Nanobody design against a Hymenobacter lipocalin-like protein

The target is a lipocalin-like domain-containing protein from Hymenobacter, and the sequence used here may be one domain of it. The site lies mostly on its strands, with some loop residues, and mixes aromatic, polar and charged side chains. The binder is a nanobody (VHH). Every structure and outcome here is computed, and none comes from a binding measurement.

Target sequence: MKYLYTTSLLSAALLLTSCGKDSPQPEPQLQGRWHAVSNTAYNFSASGQLISQEETPDNSYYLVITPDSMHYRDIRDGNSWGSNAYTRQGQEISYGRARATIIELTDHTLSLRFQDTGRTPGMPYQEVEDHYSR

Starting nanobody: QVQLQESGGGLVQAGGSLRLSCAASGRISNLNILGWYRQAPGKERELVATITRGGATDYADSVRGRFTIARDNAKNTVYLQMNSLNPEDTAVYYCNALRVSSPFRPFDDYWGQGTQVTVSS

This is the structural model for those sequences.
Amino acid sequence: MKYLYTTSLLSAALLLTSCGKDSPQPEPQLQGRWHAVSNTAYNFSASGQLISQEETPDNSYYLVITPDSMHYRDIRDGNSWGSNAYTRQGQEISYGRARATIIELTDHTLSLRFQDTGRTPGMPYQEVEDHYSR
Amino acid sequence: QVQLQESGGGLVQAGGSLRLSCAASGRISNLNILGWYRQAPGKERELVATITRGGATDYADSVRGRFTIARDNAKNTVYLQMNSLNPEDTAVYYCNALRVSSPFRPFDDYWGQGTQVTVSS
């Protein structure tokens, strides 16, 4: 009596088909060149009450994000203003002596909200959200 | 790369008035909070008043209604008008600027050298 045993490897083929059909859309890339557009200052009292929210146009520079660094350059001549190393976990960025949160990231827009991790308690402080386009 | 210079301190009788000025020079970002702090002998430095670039103000309870902060953005200068002074207002008054650097360093702050205010009874 001959037995034809076919192991059900078709479950793996179904998973491959589902992976192909369920391939996620490419995520917007943080890396690249970003032109400054504006920034929003969130101004807090010493007790942490929001005093004001003030948006200011600023297109004086562009930002180049590499895998491990953010580079700031003058829009007029490309002269470096400086750079910071960063690491990313999800929407949180460790950025020198500050923390940043990715508030918005699309193919064309980036907003980064900075918090001062070294602020002195009991003093007025800011959080700043920088807005970029490409 | 930012320098703050206070002026206008001095000796004044109780009930009198003084106006302090603080001029900022160097590279100053649009994100500045400018403010006044004070330190009396043997006490911690305390907030007096702050003003944002857009003109929003905050005051310590001890000076509210007597002191007025104002700024001139074109001159990068902040003022403190001090009215109805009493001996407990005697302190060194310091100018402070928050967030005066480029976006590359968003949270630097700077302090002036201070100006003495003495209120005699």

Numbering is sequential along each chain and follows no antibody scheme. At the start, the binder's CDR1 rests against target residues including N39, N43 and Q126, while CDR2 meets target N43, I51 and E54. CDR3 reaches the target surface around Y72 and F114, and the framework touches target M123 and P124. Each design is one replacement in the parent sequence, meaning the best sequence so far, and is compared with that parent.

G54D, in CDR2, renders the binder less sticky toward the target in the model. The glycine backbone hydrogen-bonds to target E54, whereas the aspartate design has no reliable bound arrangement. A negative charge beside a glutamate is a likely cause, and the loop may also need glycine's backbone freedom.

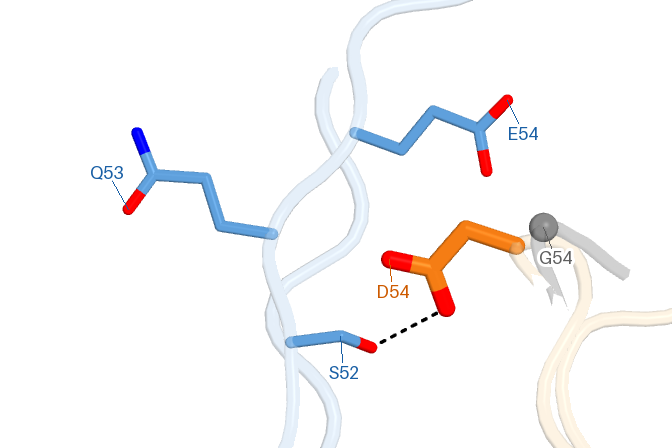
G54D beside target S52, Q53 and E54, with the old side chain in gray, the new one in orange and target residues in blue. In every panel, a dashed line is a polar contact in that particular model; a bond that most other predictions lack is treated as absent in the text.

The R53S design, set against the parent sequence, is a weaker predicted binder. This CDR2 arginine only grazes target E54, yet with serine the model cannot place the binder with confidence. The positive charge may complement the glutamate even without close contact.

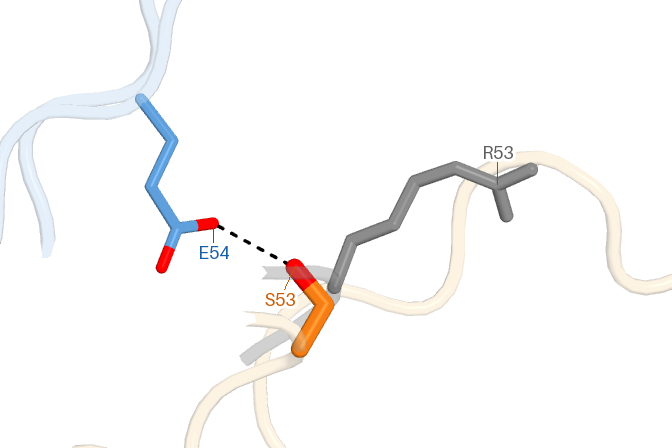
R53S, shown with target E54.

The predicted effect of G55Y on binding is neutral. The CDR2 glycine brushes target E54, and the tyrosine finds no steady partner, which suggests that its ring lies outside the interface. Binder I33 loses its packing against target Q126, as does binder F104 against target G82, at no evident cost. The replacement is not kept.

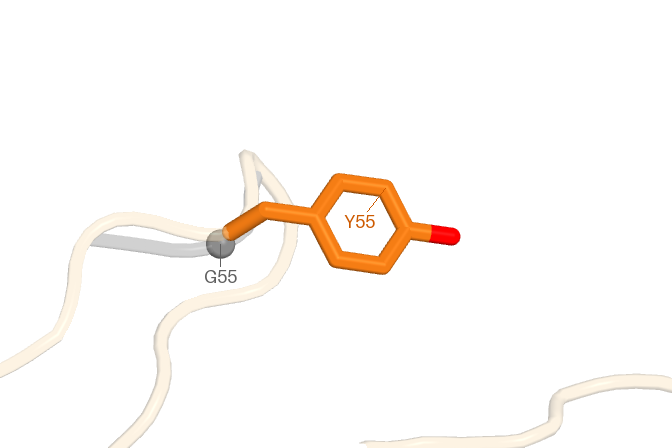
G55Y, with no target residue near enough to draw.

The binder bearing A56M underperforms the parent sequence in the prediction. The CDR2 alanine lightly touches target I51, S52 and E54, and methionine leaves the binding mode uncertain. There may be too little room along this strand for a long side chain.

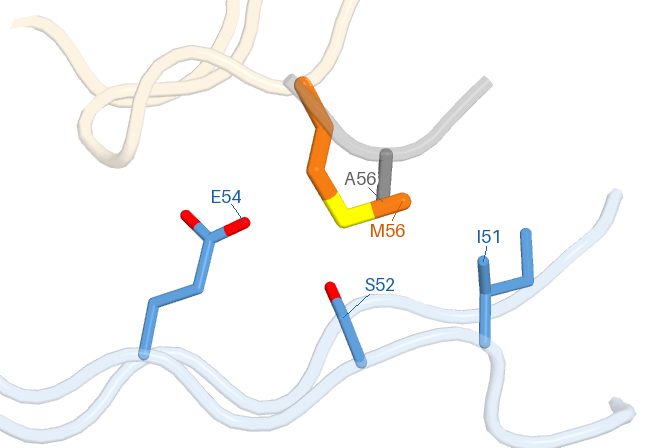
A56M beside target I51, S52 and E54.

With L98Y in CDR3, the binder is expected to bind more strongly. Leucine only skims target P124, Y125 and Q126, while tyrosine packs against Y125 and Q126 and hydrogen-bonds to target D116. A broad ring tipped with a hydroxyl seems to suit a patch that offers both a packing surface and a carboxylate. The binder also shifts: its N32 gains packing and a hydrogen bond with target Q126, and its I33 moves from target Q126 to P124. L98Y is carried into the parent sequence.

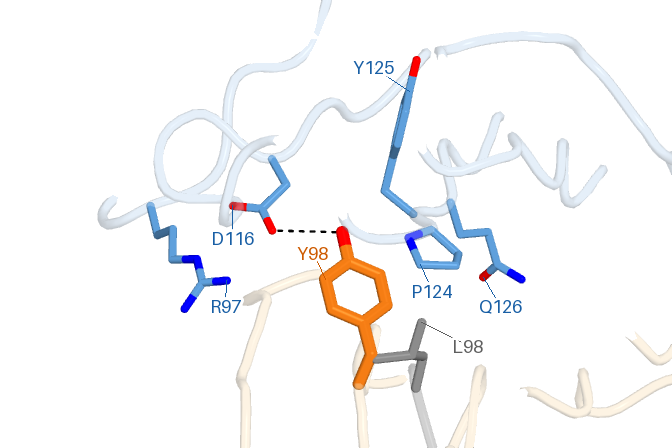
L98Y among target R97, D116, P124, Y125 and Q126.

Predicted affinity goes down with F107G. This CDR3 phenylalanine lies against target R97, A98, F114, Q115 and D116, and the glycine design yields no dependable complex. Removing the ring probably costs that whole patch of packing.

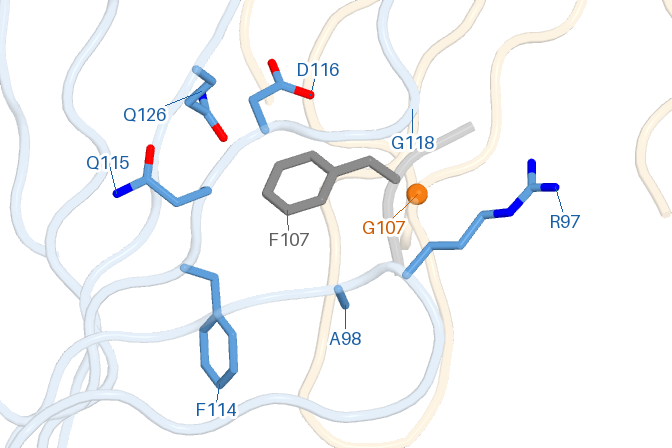
F107G with nearby target residues, including R97, A98, F114, Q115 and D116.

S102R, also in CDR3, makes the modelled binder less sticky toward the target. Serine has no steady contact, while arginine packs against target F114 and V128 and forms a salt bridge with target D130. The binder shifts, so that its V100 gains contacts with target D116 and Q126 and its P103 trades target Y61 for Y95. However, binder F104 loses its backbone hydrogen bond to target N84, and binder F107 leaves target Q115. The rearrangement apparently costs more than the new contacts supply.

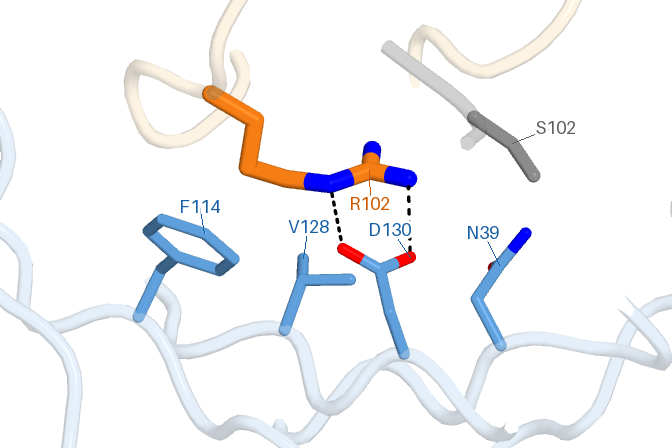
S102R with target N39, F114, V128 and D130, the old binder laid onto the new pose.

Set against the parent sequence, the Y98S design is a far weaker predicted binder. Tyrosine hydrogen-bonds to target D116 and rests on Y125 and Q126, but with serine no convincing complex emerges. A hydroxyl alone seems insufficient without the ring that provides reach and packing.

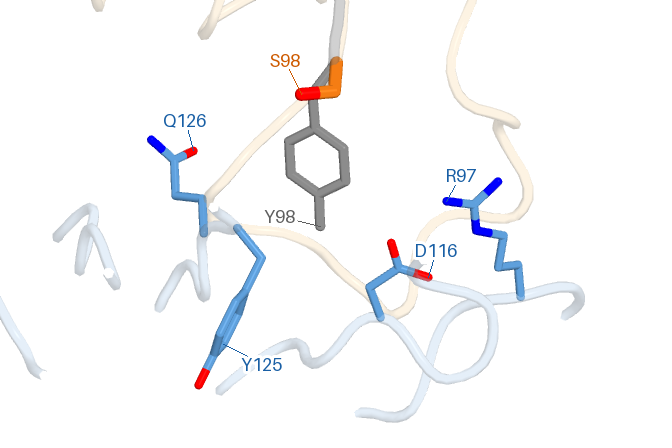
Y98S laid onto the earlier design's pose, with target R97, D116, Y125 and Q126.

The computed effect of N96R on binding is strongly negative. The asparagine, at the base of CDR3, just reaches target M123, and the arginine design cannot be placed reliably. So slight a contact does not explain the loss, though a long, charged side chain may crowd the interface or disturb the loop.

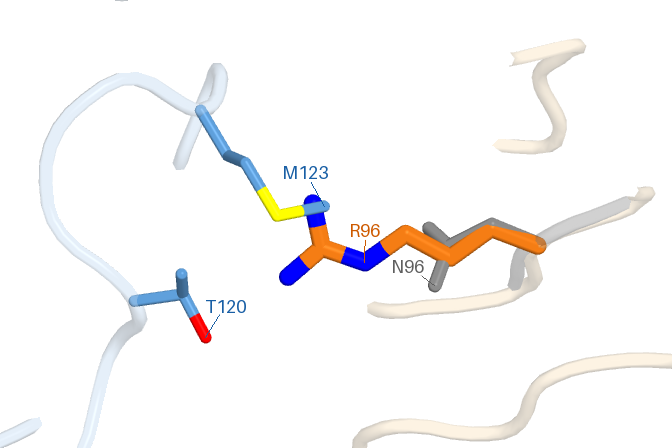
N96R laid onto the earlier design's pose, with target T120 and M123.

The binder bearing F107D falls far short of the parent sequence in the model. The ring's packing across target R97, A98 and F114 through D116 gives way to an uncertain binding mode. Aspartate removes the aromatic surface and may also be repelled by target D116, which would fit a larger loss than with glycine.

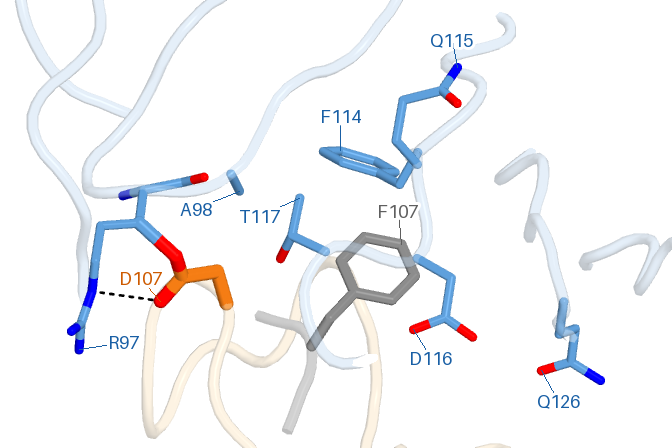
F107D with nearby target residues, including R97, F114, D116 and T117.

With T52S in CDR2, the binder is expected to bind less strongly. Threonine packs against target N43, whereas serine makes only glancing contact with N43 and target S52. Both side chains carry a hydroxyl, so threonine's extra methyl group probably supplies the useful packing.

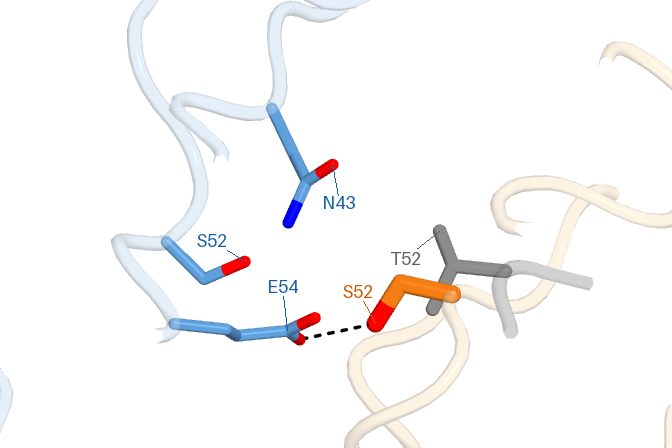
T52S beside target N43, S52 and E54.

Predicted affinity goes up sharply with P106V. The CDR3 proline has no steady target contact and valine only brushes target N84, so direct contacts do not explain the gain. One possibility is that valine favors a loop shape that better seats the neighboring residues. P106V joins L98Y in the parent sequence.

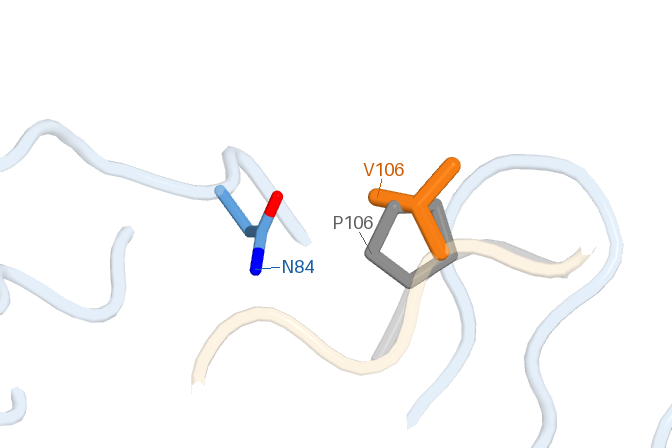
P106V, shown with target N84.

V106D renders the binder less sticky toward the target in the prediction. Valine's light touch on target N84 disappears, and aspartate finds no lasting partner. Binder F104 also loses its backbone hydrogen bond to N84, consistent with position 106 acting through the surrounding loop.

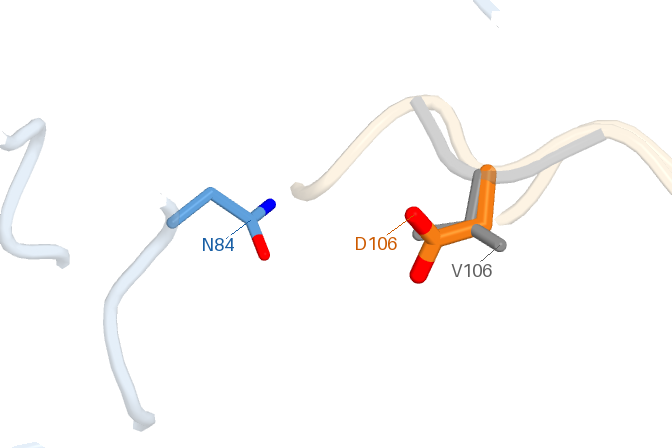
V106D, shown with target N84.

The N32D design, set against the parent sequence, is predicted to be a roughly equivalent binder. In CDR1, aspartate keeps the asparagine's packing against target Q126 but loses the hydrogen bond to it. That bond may add little as long as a side chain of similar shape remains. The parent keeps N32.

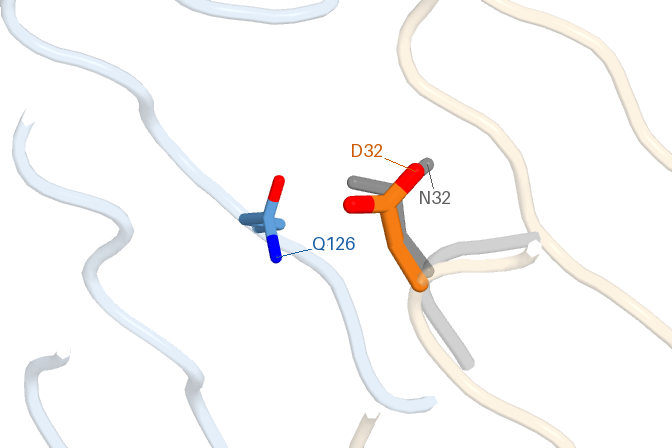
N32D beside target Q126.

The modelled effect of Y98E on binding is strongly negative. Glutamate merely grazes target M123, P124 and Y125, giving up tyrosine's packing and its hydrogen bond to target D116, whose charge may now repel it. Binder D58 gains contact with target I51, but binder V100 comes away from target Q126 and binder F107 from target R97.

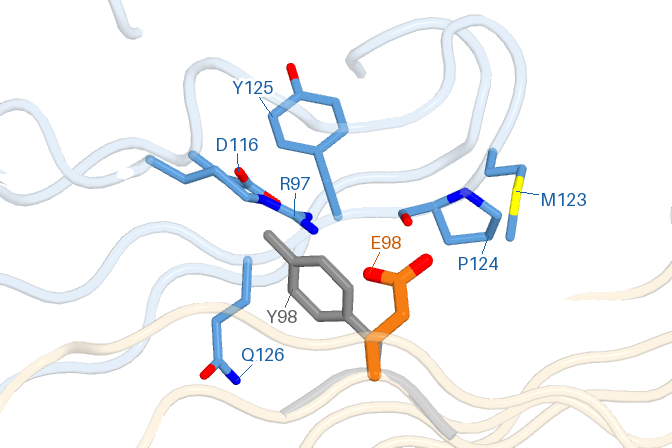
Y98E among target R97, D116, M123, P124, Y125 and Q126.

The binder bearing F107P is predicted to underperform the parent sequence. Proline still packs against target R97, F114 and D116 but loses A98 and Q115, so its small ring appears to be only a partial substitute. Binder V100 moves from target Q126 and V128 to F114, and binder R105 gains a backbone hydrogen bond to target Y95, without making up the difference.

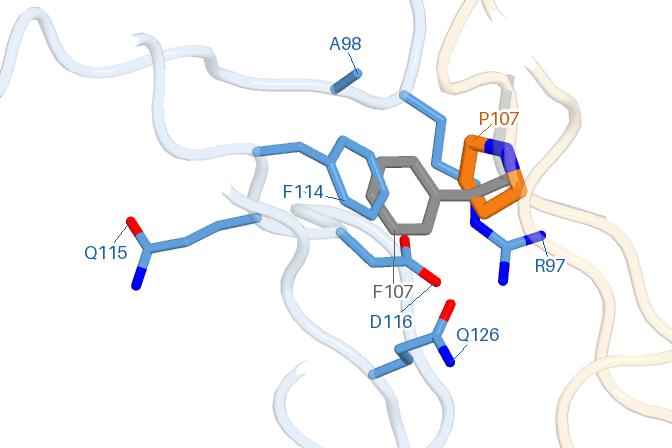
F107P among target R97, A98, F114, Q115, D116 and Q126.

With Y98L, which restores the starting residue, the binder is expected to bind less strongly. Leucine packs against target Y125 but lacks tyrosine's packing against Q126 and its hydrogen bond to D116. Binder V100 also loses target V128, and binder D109 now sits near the like charge of target D116. The loss is smaller than with serine or glutamate, perhaps because some nonpolar packing survives.

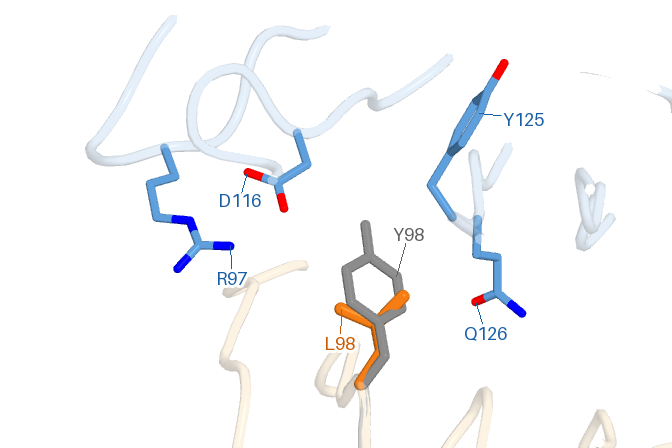
Y98L beside target R97, D116, Y125 and Q126.

Predicted affinity goes down sharply with F107L. Leucine makes a backbone hydrogen bond to target R97, but of phenylalanine's packing partners it retains only target D116. Hydrophobicity alone thus seems insufficient, and the flat ring probably matters. The contacts do not explain why the drop exceeds that with glycine, which is tested in an earlier parent.

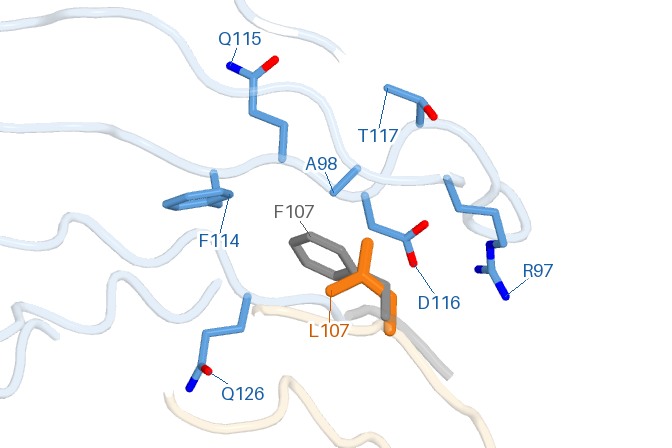
F107L with nearby target residues, including R97, A98, F114, Q115 and D116.

The best design overall carries L98Y and P106V. It is predicted to bind far better than the starting nanobody, and its interface is modelled with confidence.

Final nanobody: QVQLQESGGGLVQAGGSLRLSCAASGRISNLNILGWYRQAPGKERELVATITRGGATDYADSVRGRFTIARDNAKNTVYLQMNSLNPEDTAVYYCNAYRVSSPFRVFDDYWGQGTQVTVSS

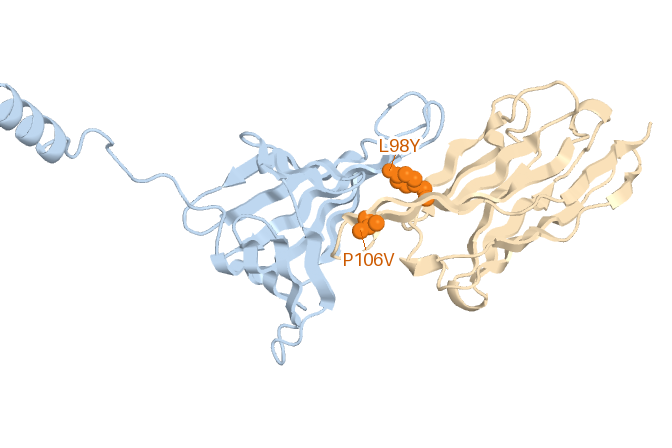
The whole final complex, with the target in pale blue, the binder in pale orange and the L98Y and P106V side chains as orange spheres.

The predictions favor a binder that grips this target mainly through CDR3. Binder position 98 does best with tyrosine, which packs against target Y125 and Q126 and hydrogen-bonds to D116. Position 107 does best with phenylalanine, spread over target R97, A98 and F114 through D116. At position 106, valine is favored over proline and aspartate, possibly for the shape it gives the loop.

Other binder residues support the final interface, though no replacement tests them. P103 and F104 meet the target's aromatic patch around Y72 and W81, and V100 lies against target Q126 and V128. Binder R105 and D109 form salt bridges with target D130 and R97, respectively, while framework Y37, L47 and W111 cover target M123 and P124.

In CDR2, the predictions favor keeping T52, R53, G54 and the small A56, while tyrosine at 55 is tolerated, as is aspartate at 32 in CDR1. They argue against acidic side chains at binder positions 54, 98, 106 and 107, against arginine at 96 or 102, and against giving up the aromatic ring at either 98 or 107.